The target is the autoinducer-2 (AI-2) modifying protein LsrG from Alphaproteobacteria.

Target sequence: MYVVCVTFTLKAEAKERFMPLMLAQARNSLALEPECLQFDVCSNEQTHEVFLYEIYASEDAFQVHLATTHFKDFDVAVRDLIADKAVSTFGDVVIGS

Starting nanobody, numbered sequentially along the chain: QVQLVESGGGLVQAGGSLKVSCAASGRVSSLHDMAWFRQAPGKEREFVSGITRGGTTKYADSVKGRFTISRDNTKNTVSLQMDSLKPEDTAVYYCAAMWFRTNNYRFPELYQYWGQGTQVTVSS

A model of the two together, with the target as the first chain:
């Protein structure tokens, strides 16, 4: 398993435009990438933050995800809506409570 | 938009030294991590060295102790000093940059901006 956590901090008033694009990308990854095992989109209704919790079968599966047309199109489409982005990856998945 | 331009490649004998540099222009304030990748003929592009905006450095095991990355945020340049060069270091060296923060610096696909590359040739 390979875990990817993404935090977007959106620009003011960008959430309405961002969320449909983000949800479409999440659905595309789950439908088109057999090794994308989980893709959660989380937001707080009162903040500019959107958090992604993604699980891939392997590190290579994440590299495949990054190379897909649907991800690349998403990445370009949302770039001007995002004030900040952080990507954290974890290859050593341990059982937690 | 960001543009990256490499310089300083060339031909050098094994055991010699060479310095490659990368100049960034455009919206450089948006950049976080910058890195050097290399690609030998018939091989995949591989991570060589990276440096964060705060100066934290990373190296591939194959170059540790021989290569030194440095970054000048005032001049928006990243340099790679390559010492004790081996024929196996022969490759096109690419400068790369990303606009977000990450703990994953080795994947070429995470980098949004790339230079055209500079050839480094190490003769035996």
């Amino acid at each position: 398993m390979y875990v990817v956590c993404v935090t977007f901090t959106l620009k003011a008033e960008a959430k309405e435009r961002f969320m449909p694009l983000m949800l479409a990308q999440a659905r595309n990854s789950l439908a088109l990438e057999p090794e994308c095992l989980q893709f959660d989109v989380c937001s707080n209704e009162q903040t500019h933050e959107v958090f992604l919790y993604e699980i891939y079968a392997s590190e290579d599966a994440f590299q495949v995800h990054l190379a897909t047309t649907h991800f690349k199109d998403f990445d370009v489409a949302v770039r001007d809506l995002i004030a900040d982005k952080a990507v954290s990856t974890f290859g050593d998945v341990v059982i937690g409570s | 938009q960001v543009q990256l331009v490499e310089s300083g490649g060339g031909l050098v004998q094994a055991g010699g030294s060479l310095k490659v540099s990368c100049a960034a222009s455009g919206r450089v304030s948006s950049l976080h991590d910058m890195a050097w990748f290399r690609q030998a003929p018939g091989k995949e592009r591989e991570f060589v060295s990276g440096i964060t905006r705060g100066g934290t450095t990373k190296y591939a095991d194959s170059v540790k102790g021989r290569f030194t990355i440095s970054r000048d945020n005032t001049k928006n340049t990243v340099s790679l000093q390559m010492d004790s060069l081996k024929p196996e270091d022969t490759a096109v060296y690419y400068c790369a940059a990303m606009w977000f923060r990450t703990n994953n610096y080795r994947f070429p696909e995470l980098y949004q901006y790339w230079g055209q590359g500079t050839q480094v040739t190490v003769s035996s």

Every structure and binding effect described here is predicted by computation, not measured.

## Round 1: S30D

The binder's Ser30, in CDR1, has no steady contact with the target. Could you say whether S30D is a favourable change for predicted binding?

Result: Yes, favourable, and this design becomes the incumbent. Asp30 grazes the target's Arg79, while the binder's Glu109 loses contact with target Leu66. Attraction between opposite charges may explain the gain, though the new contact is faint.

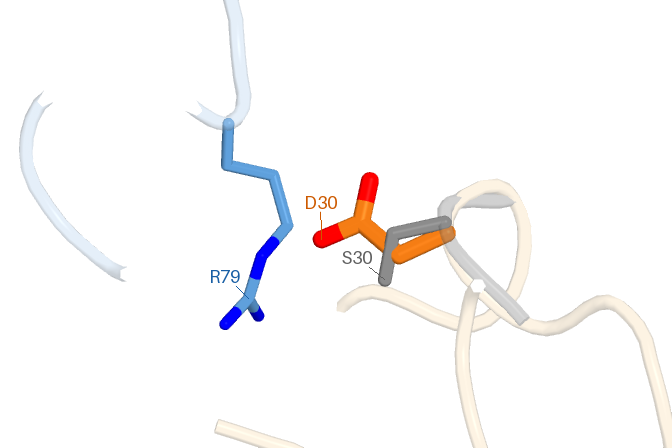
S30D near target Arg79, with the old binder overlaid on the new pose, the old side chain gray, the new one orange and the target blue. Dashes in these pictures mark polar contacts in a single prediction; a bond that most other predictions lack is treated as absent in the text.

## Round 2: R101H+F107E+E109Q

In CDR3, Arg101 forms a salt bridge with target Asp84, makes backbone hydrogen bonds with Lys85 and Val87, and touches Ala86. Binder Phe107 rests on the target's Glu59, Phe62 and Gln63, and binder Glu109 on Gln63. Is predicted binding preserved, improved or reduced by R101H+F107E+E109Q?

Result: Greatly reduced. The nanobody can no longer be placed reliably. Losing the salt bridge and putting an acid near target Glu59 are plausible causes, but the substitutions cannot be judged separately.

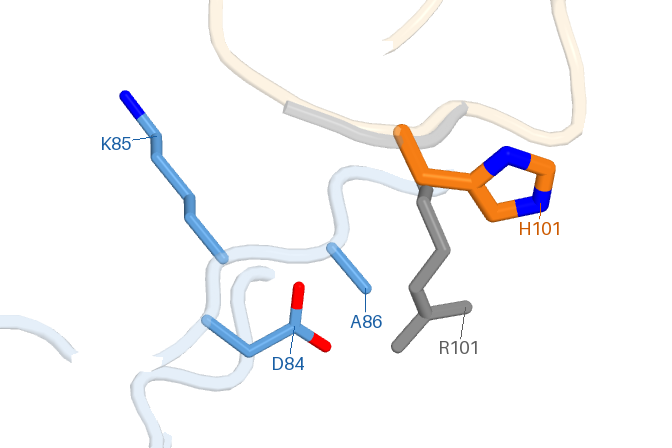
R101H with target Asp84, Lys85 and Ala86.

## Round 3: Y113K

The binder's Tyr113, in CDR3, hydrogen-bonds to target Arg79. Is the predicted effect of Y113K on affinity enhancing, neutral or detrimental?

Result: Strongly detrimental. Lys113 finds no lasting partner. Binder Trp99 also loses target Ile82 and Lys85, and binder Arg101 loses Ala86. Lysine cannot accept a hydrogen bond from arginine and may repel it, unsettling the loop.

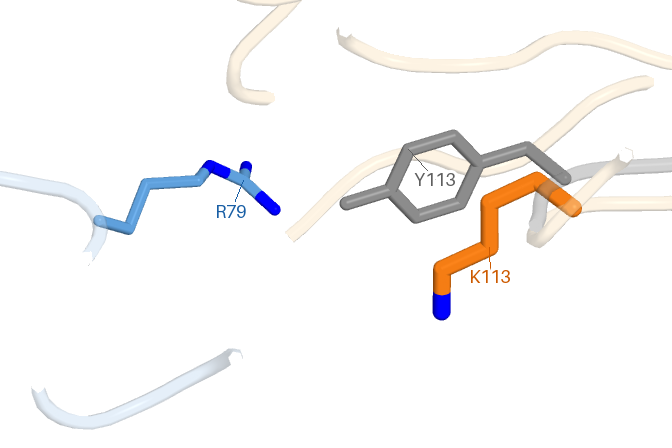
Y113K with target Arg79.

## Round 4: W99Y+E109A+Q112N

In CDR3, Trp99 lies against the target's Arg79, Ile82 and Lys85, Glu109 meets its Gln63, and Gln112 has no steady partner. Would W99Y+E109A+Q112N strengthen the modelled grip?

Result: Yes, and all three are carried forward. Tyr99 keeps the tryptophan's contacts, reaches target Asp75, and hydrogen-bonds to Asp75 and Lys85. Ala109 brushes target Gln63 and Leu66, Asn112 brushes Asp75, and binder Arg101 loses Ala86. A ring tipped with a hydroxyl seems suited to this charged patch, but no substitution can be credited alone.

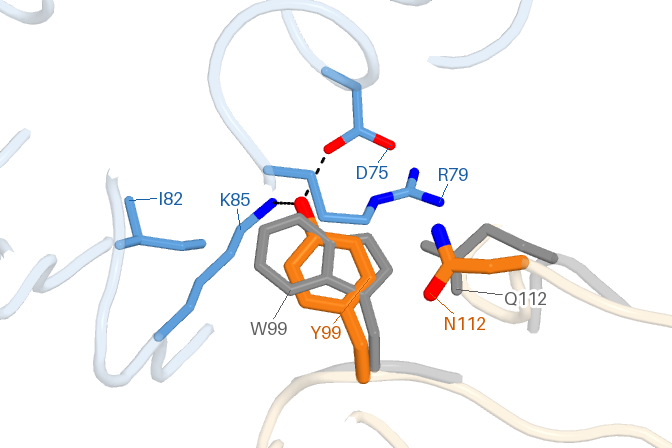
W99Y and Q112N with target Asp75, Arg79, Ile82 and Lys85.

## Round 5: R101L

The binder's Arg101 pairs its charge with target Asp84 and its backbone with Lys85 and Val87. Does R101L reduce predicted binding?

Result: Yes, it does. Leu101 keeps the backbone bonds and leans on target Ala86, but the salt bridge is gone. Nonpolar packing apparently cannot replace it.

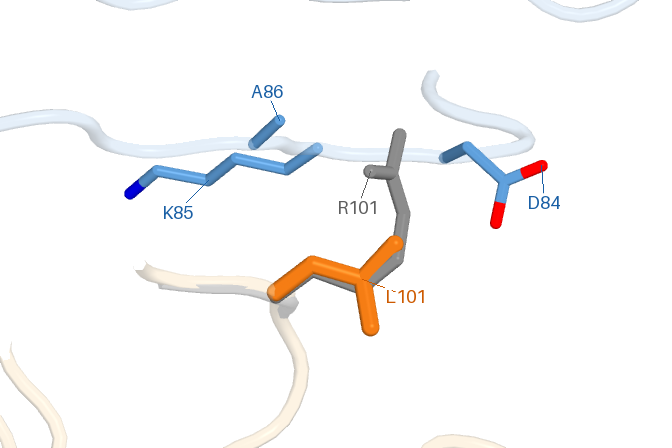
R101L with target Asp84, Lys85 and Ala86.

## Round 6: F107M

In the incumbent, CDR3's Phe107 touches only target Glu59. Would F107M hurt the predicted grip?

Result: No, it improves it, and Met107 joins the incumbent. It lies across the target's Glu59, Phe62 and Gln63, recovering contacts that phenylalanine made earlier. A flexible nonpolar chain probably fits this helix more readily than a rigid ring.

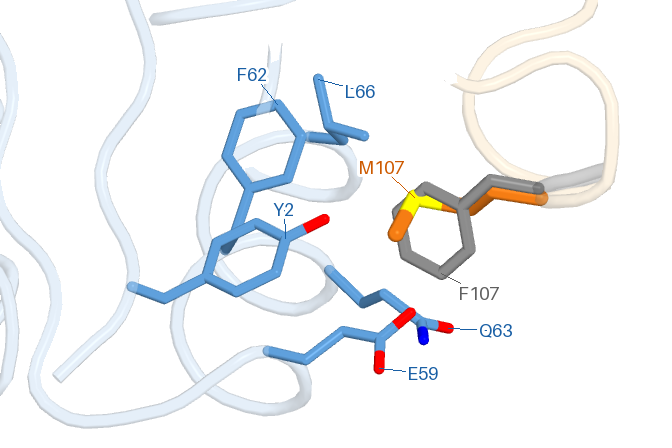
F107M with target Tyr2, Glu59, Phe62, Gln63 and Leu66.

## Round 7: L31I+G54D+T56I

The binder's Leu31 in CDR1, and Gly54 and Thr56 in CDR2, all lack steady target contacts. Is L31I+G54D+T56I favourable for predicted binding?

Result: Neither favourable nor harmful, so the incumbent stays. None of the new side chains engages the target, which likely explains the indifference.

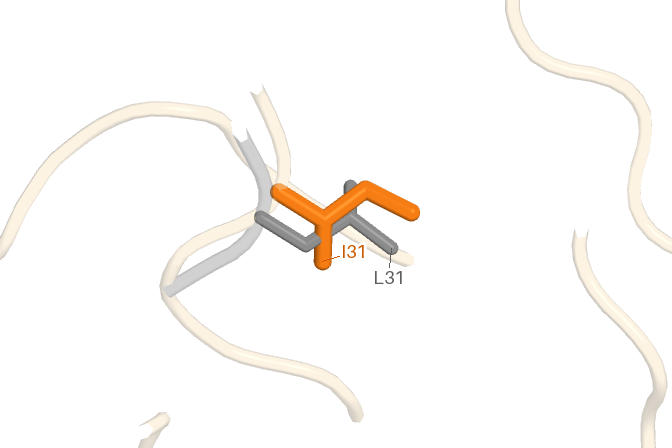
L31I, with no target residue close enough to draw.

## Round 8: L31I

The binder's Leu31 has no regular partner on the target. Is modelled binding preserved, improved or reduced by L31I alone?

Result: Preserved, and the substitution is not kept. Ile31 also stays clear. A close approach of like charges, binder Arg27 and target Arg79, disappears without evident benefit.

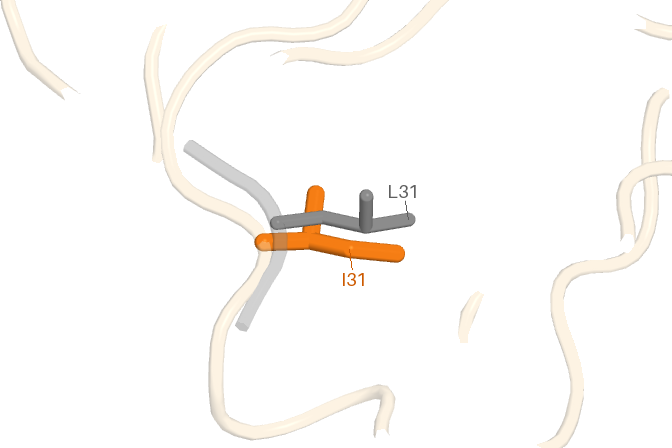
L31I, with no target residue in range.

## Round 9: V28T

CDR1's Val28 makes no lasting target contact. How would you classify the predicted effect of V28T: enhancing, neutral or detrimental?

Result: Neutral, so valine stays. Threonine has a similar shape, and its hydroxyl finds no target partner.

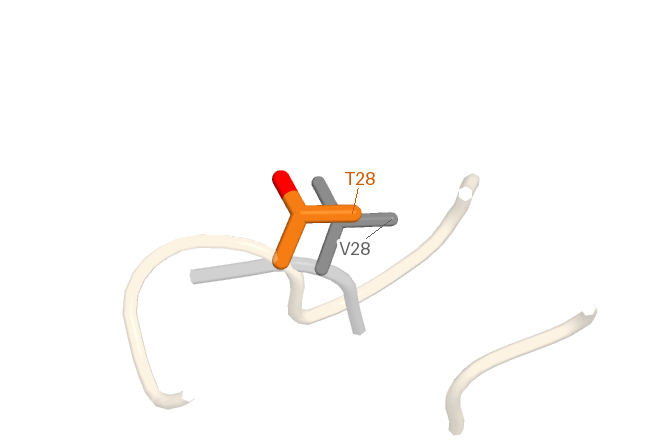
V28T, with no target residue near enough to show.

## Round 10: G54D

CDR2's Gly54 does not engage the target. Would G54D alone strengthen the predicted grip?

Result: No, binding stays roughly where it was, and glycine remains. Asp54 makes no steady contact, so its charge is probably too remote to matter.

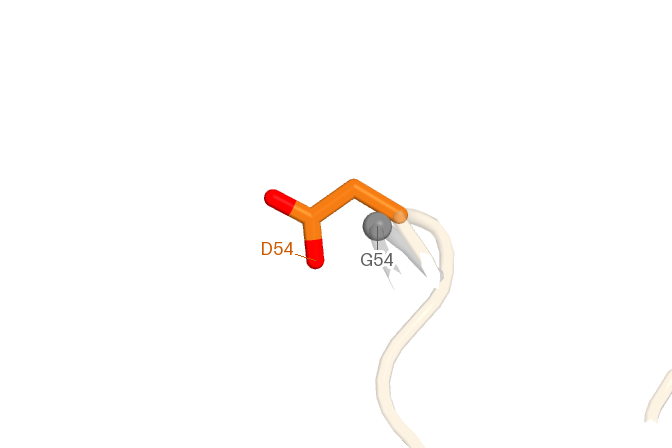
G54D, with no target residue close enough to draw.

## Round 11: P108E

The binder's Pro108 sits in CDR3 without a steady target contact. Does P108E reduce predicted binding?

Result: No, binding holds, and the incumbent is unchanged. Glu108 gains no partner, and the loop appears to tolerate losing proline's rigidity.

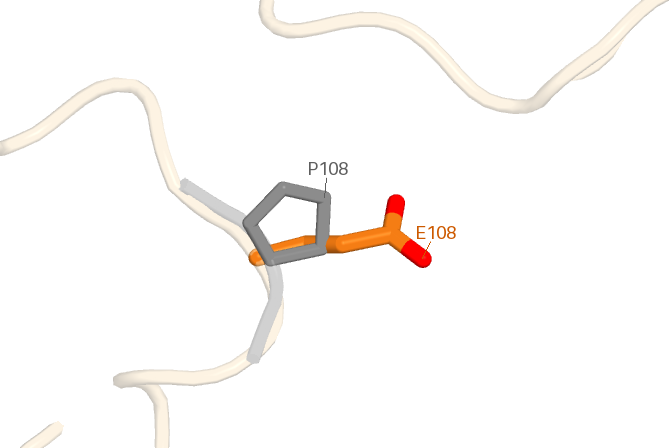
P108E, with no target residue in range.

## Round 12: N103G

CDR3's Asn103 pairs its backbone with target Val87, rests on Ser88 and hydrogen-bonds to the backbone of Thr89. Would N103G hurt the modelled grip?

Result: Yes, it weakens it. Gly103 only skims Val87, and binder Asn104 stops packing against Thr89. Removing the side chain and adding flexibility probably loosens the pairing with this target strand.

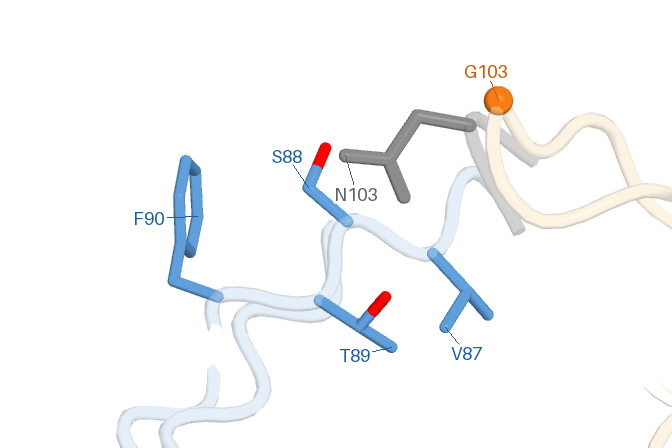
N103G with target Val87, Ser88, Thr89 and Phe90.

## Round 13: T102D

CDR3's Thr102 sits against target Val87 and hydrogen-bonds to its backbone. Could you say whether T102D favours predicted binding?

Result: No, it is highly unfavourable, and no dependable bound arrangement emerges. Aspartate lacks threonine's hydrogen-donating hydroxyl and its methyl group, and its charge is probably costly to bury beside valine.

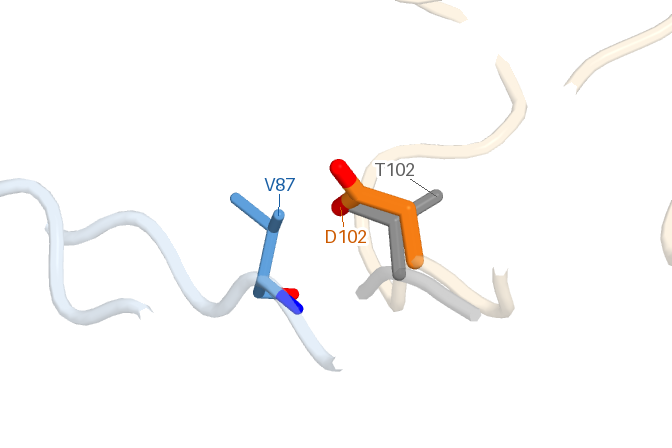
T102D with target Val87.

## Round 14: K58Y

CDR2's Lys58 has no stable target contact. Does K58Y preserve, improve or reduce predicted binding?

Result: Binding is preserved, and lysine stays. The ring of Tyr58 apparently has no target surface within reach.

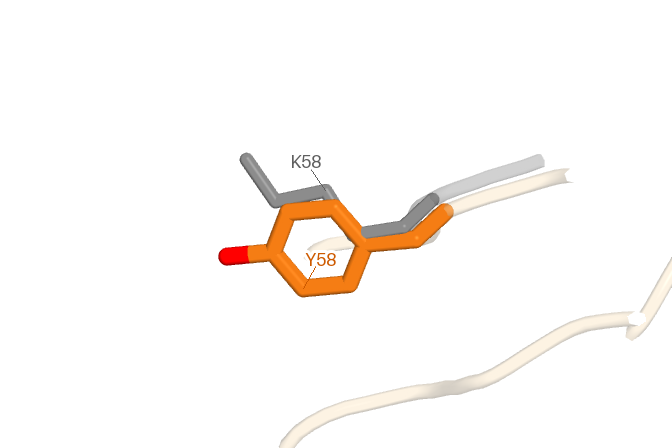
K58Y, with no target residue near enough to show.

## Round 15: T56I

CDR2's Thr56 stays clear of the target. Is T56I alone enhancing, neutral or detrimental for computed affinity?

Result: Neutral, and it is not adopted. Ile56 also stays clear, so its extra nonpolar surface seems to go unused.

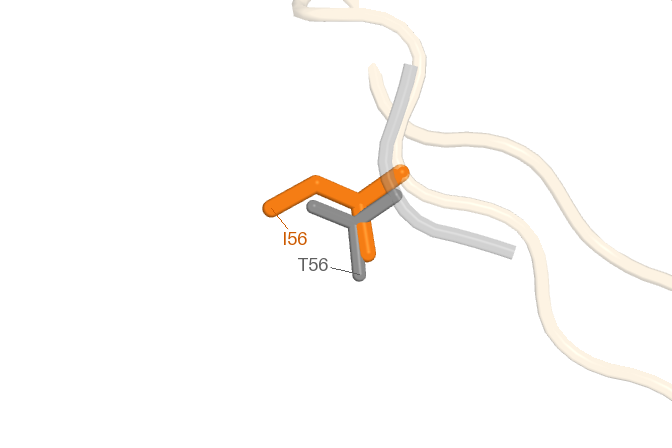
T56I, with no target residue close enough to draw.

## Round 16: P108A

The binder's Pro108 has no steady target partner. Would P108A strengthen the predicted grip?

Result: No, it stays about the same, and proline remains. Like glutamate, alanine makes no lasting contact here, suggesting a tolerant position.

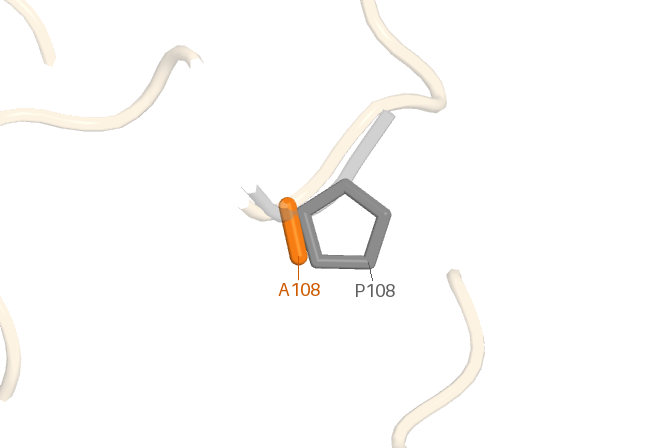
P108A, with no target residue in range.

## Round 17: H32D+Y99H+R101H

CDR1's His32 grazes target Asp84. Binder Tyr99 hydrogen-bonds to Asp75 and packs against Asp75, Arg79 and Lys85, while binder Arg101 has its Asp84 salt bridge and backbone bonds. Does H32D+Y99H+R101H reduce predicted binding?

Result: Yes, it does. Asp32 brings a like charge near Asp84, His99 retains only Arg79, and His101 keeps the backbone bonds but loses the salt bridge. Each could contribute, and their shares are unknown.

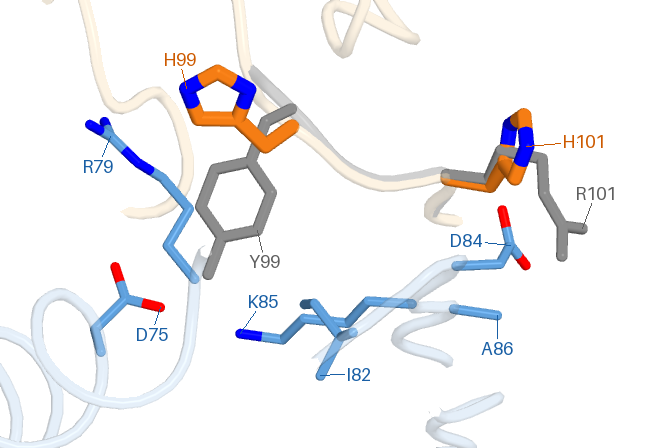
R101H and Y99H with target Asp75, Arg79, Ile82, Asp84, Lys85 and Ala86.

## Round 18: R101P

The binder's Arg101 holds target Asp84 by charge, and Lys85 and Val87 through its backbone. Would R101P hurt the predicted grip?

Result: Yes, it weakens it sharply. Pro101 touches Ala86 and keeps the Val87 bond, but loses both the salt bridge and the Lys85 bond. Binder Tyr113 also releases target Arg79. Proline has no backbone NH to donate, which likely helps explain why it fares worse than leucine.

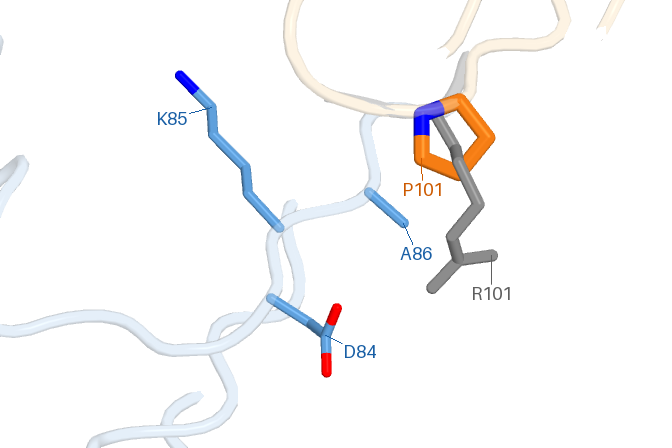
R101P with target Asp84, Lys85 and Ala86.

## What this target wants

The best design carries S30D+W99Y+F107M+E109A+Q112N. It is predicted to bind far better than the starting nanobody, with a confidently modelled interface.

Final sequence: QVQLVESGGGLVQAGGSLKVSCAASGRVSDLHDMAWFRQAPGKEREFVSGITRGGTTKYADSVKGRFTISRDNTKNTVSLQMDSLKPEDTAVYYCAAMYFRTNNYRMPALYNYWGQGTQVTVSS

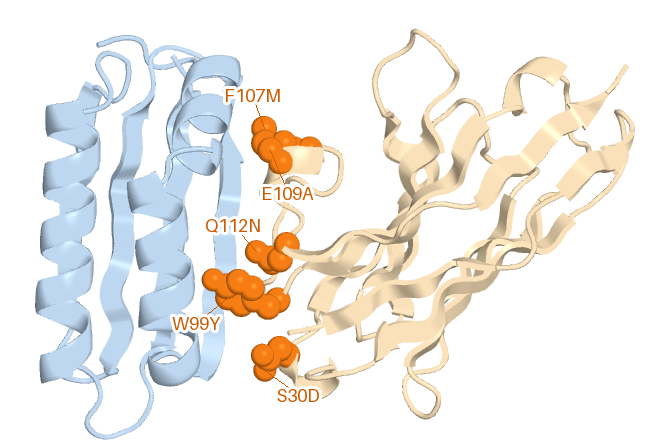
The final complex, with the target pale blue, the binder pale orange and side chains that differ from the start as orange spheres.

The predictions favour a CDR3 that pairs with the target strand from Asp84 to Thr89. Binder position 101 wants arginine's positive charge for Asp84 and a backbone free to hydrogen-bond. Thr102 supplies a small, uncharged hydroxyl side chain against Val87, and Asn103 a polar one reaching Thr89. Binder Phe100, against Lys85 and Val87, and Asn104, bonded to Tyr2 and Thr89, also contribute contacts, though neither is varied.

On the target's helices, the models favour flexible, nonpolar Met107 over Glu59, Phe62 and Gln63, with the untested Leu110 covering Phe62 and Leu66. Around target Asp75 and Arg79, they favour tyrosine at binder position 113 and probably at 99, along with an acid at 30.

They argue against leucine or proline at binder position 101, aspartate at 102, glycine at 103 and lysine at 113. Acids at 32 and 107 are suspect, but appear only in combinations. The substitutions tried at 28, 31, 54, 56, 58 and 108 make no steady target contact and leave predicted binding about the same.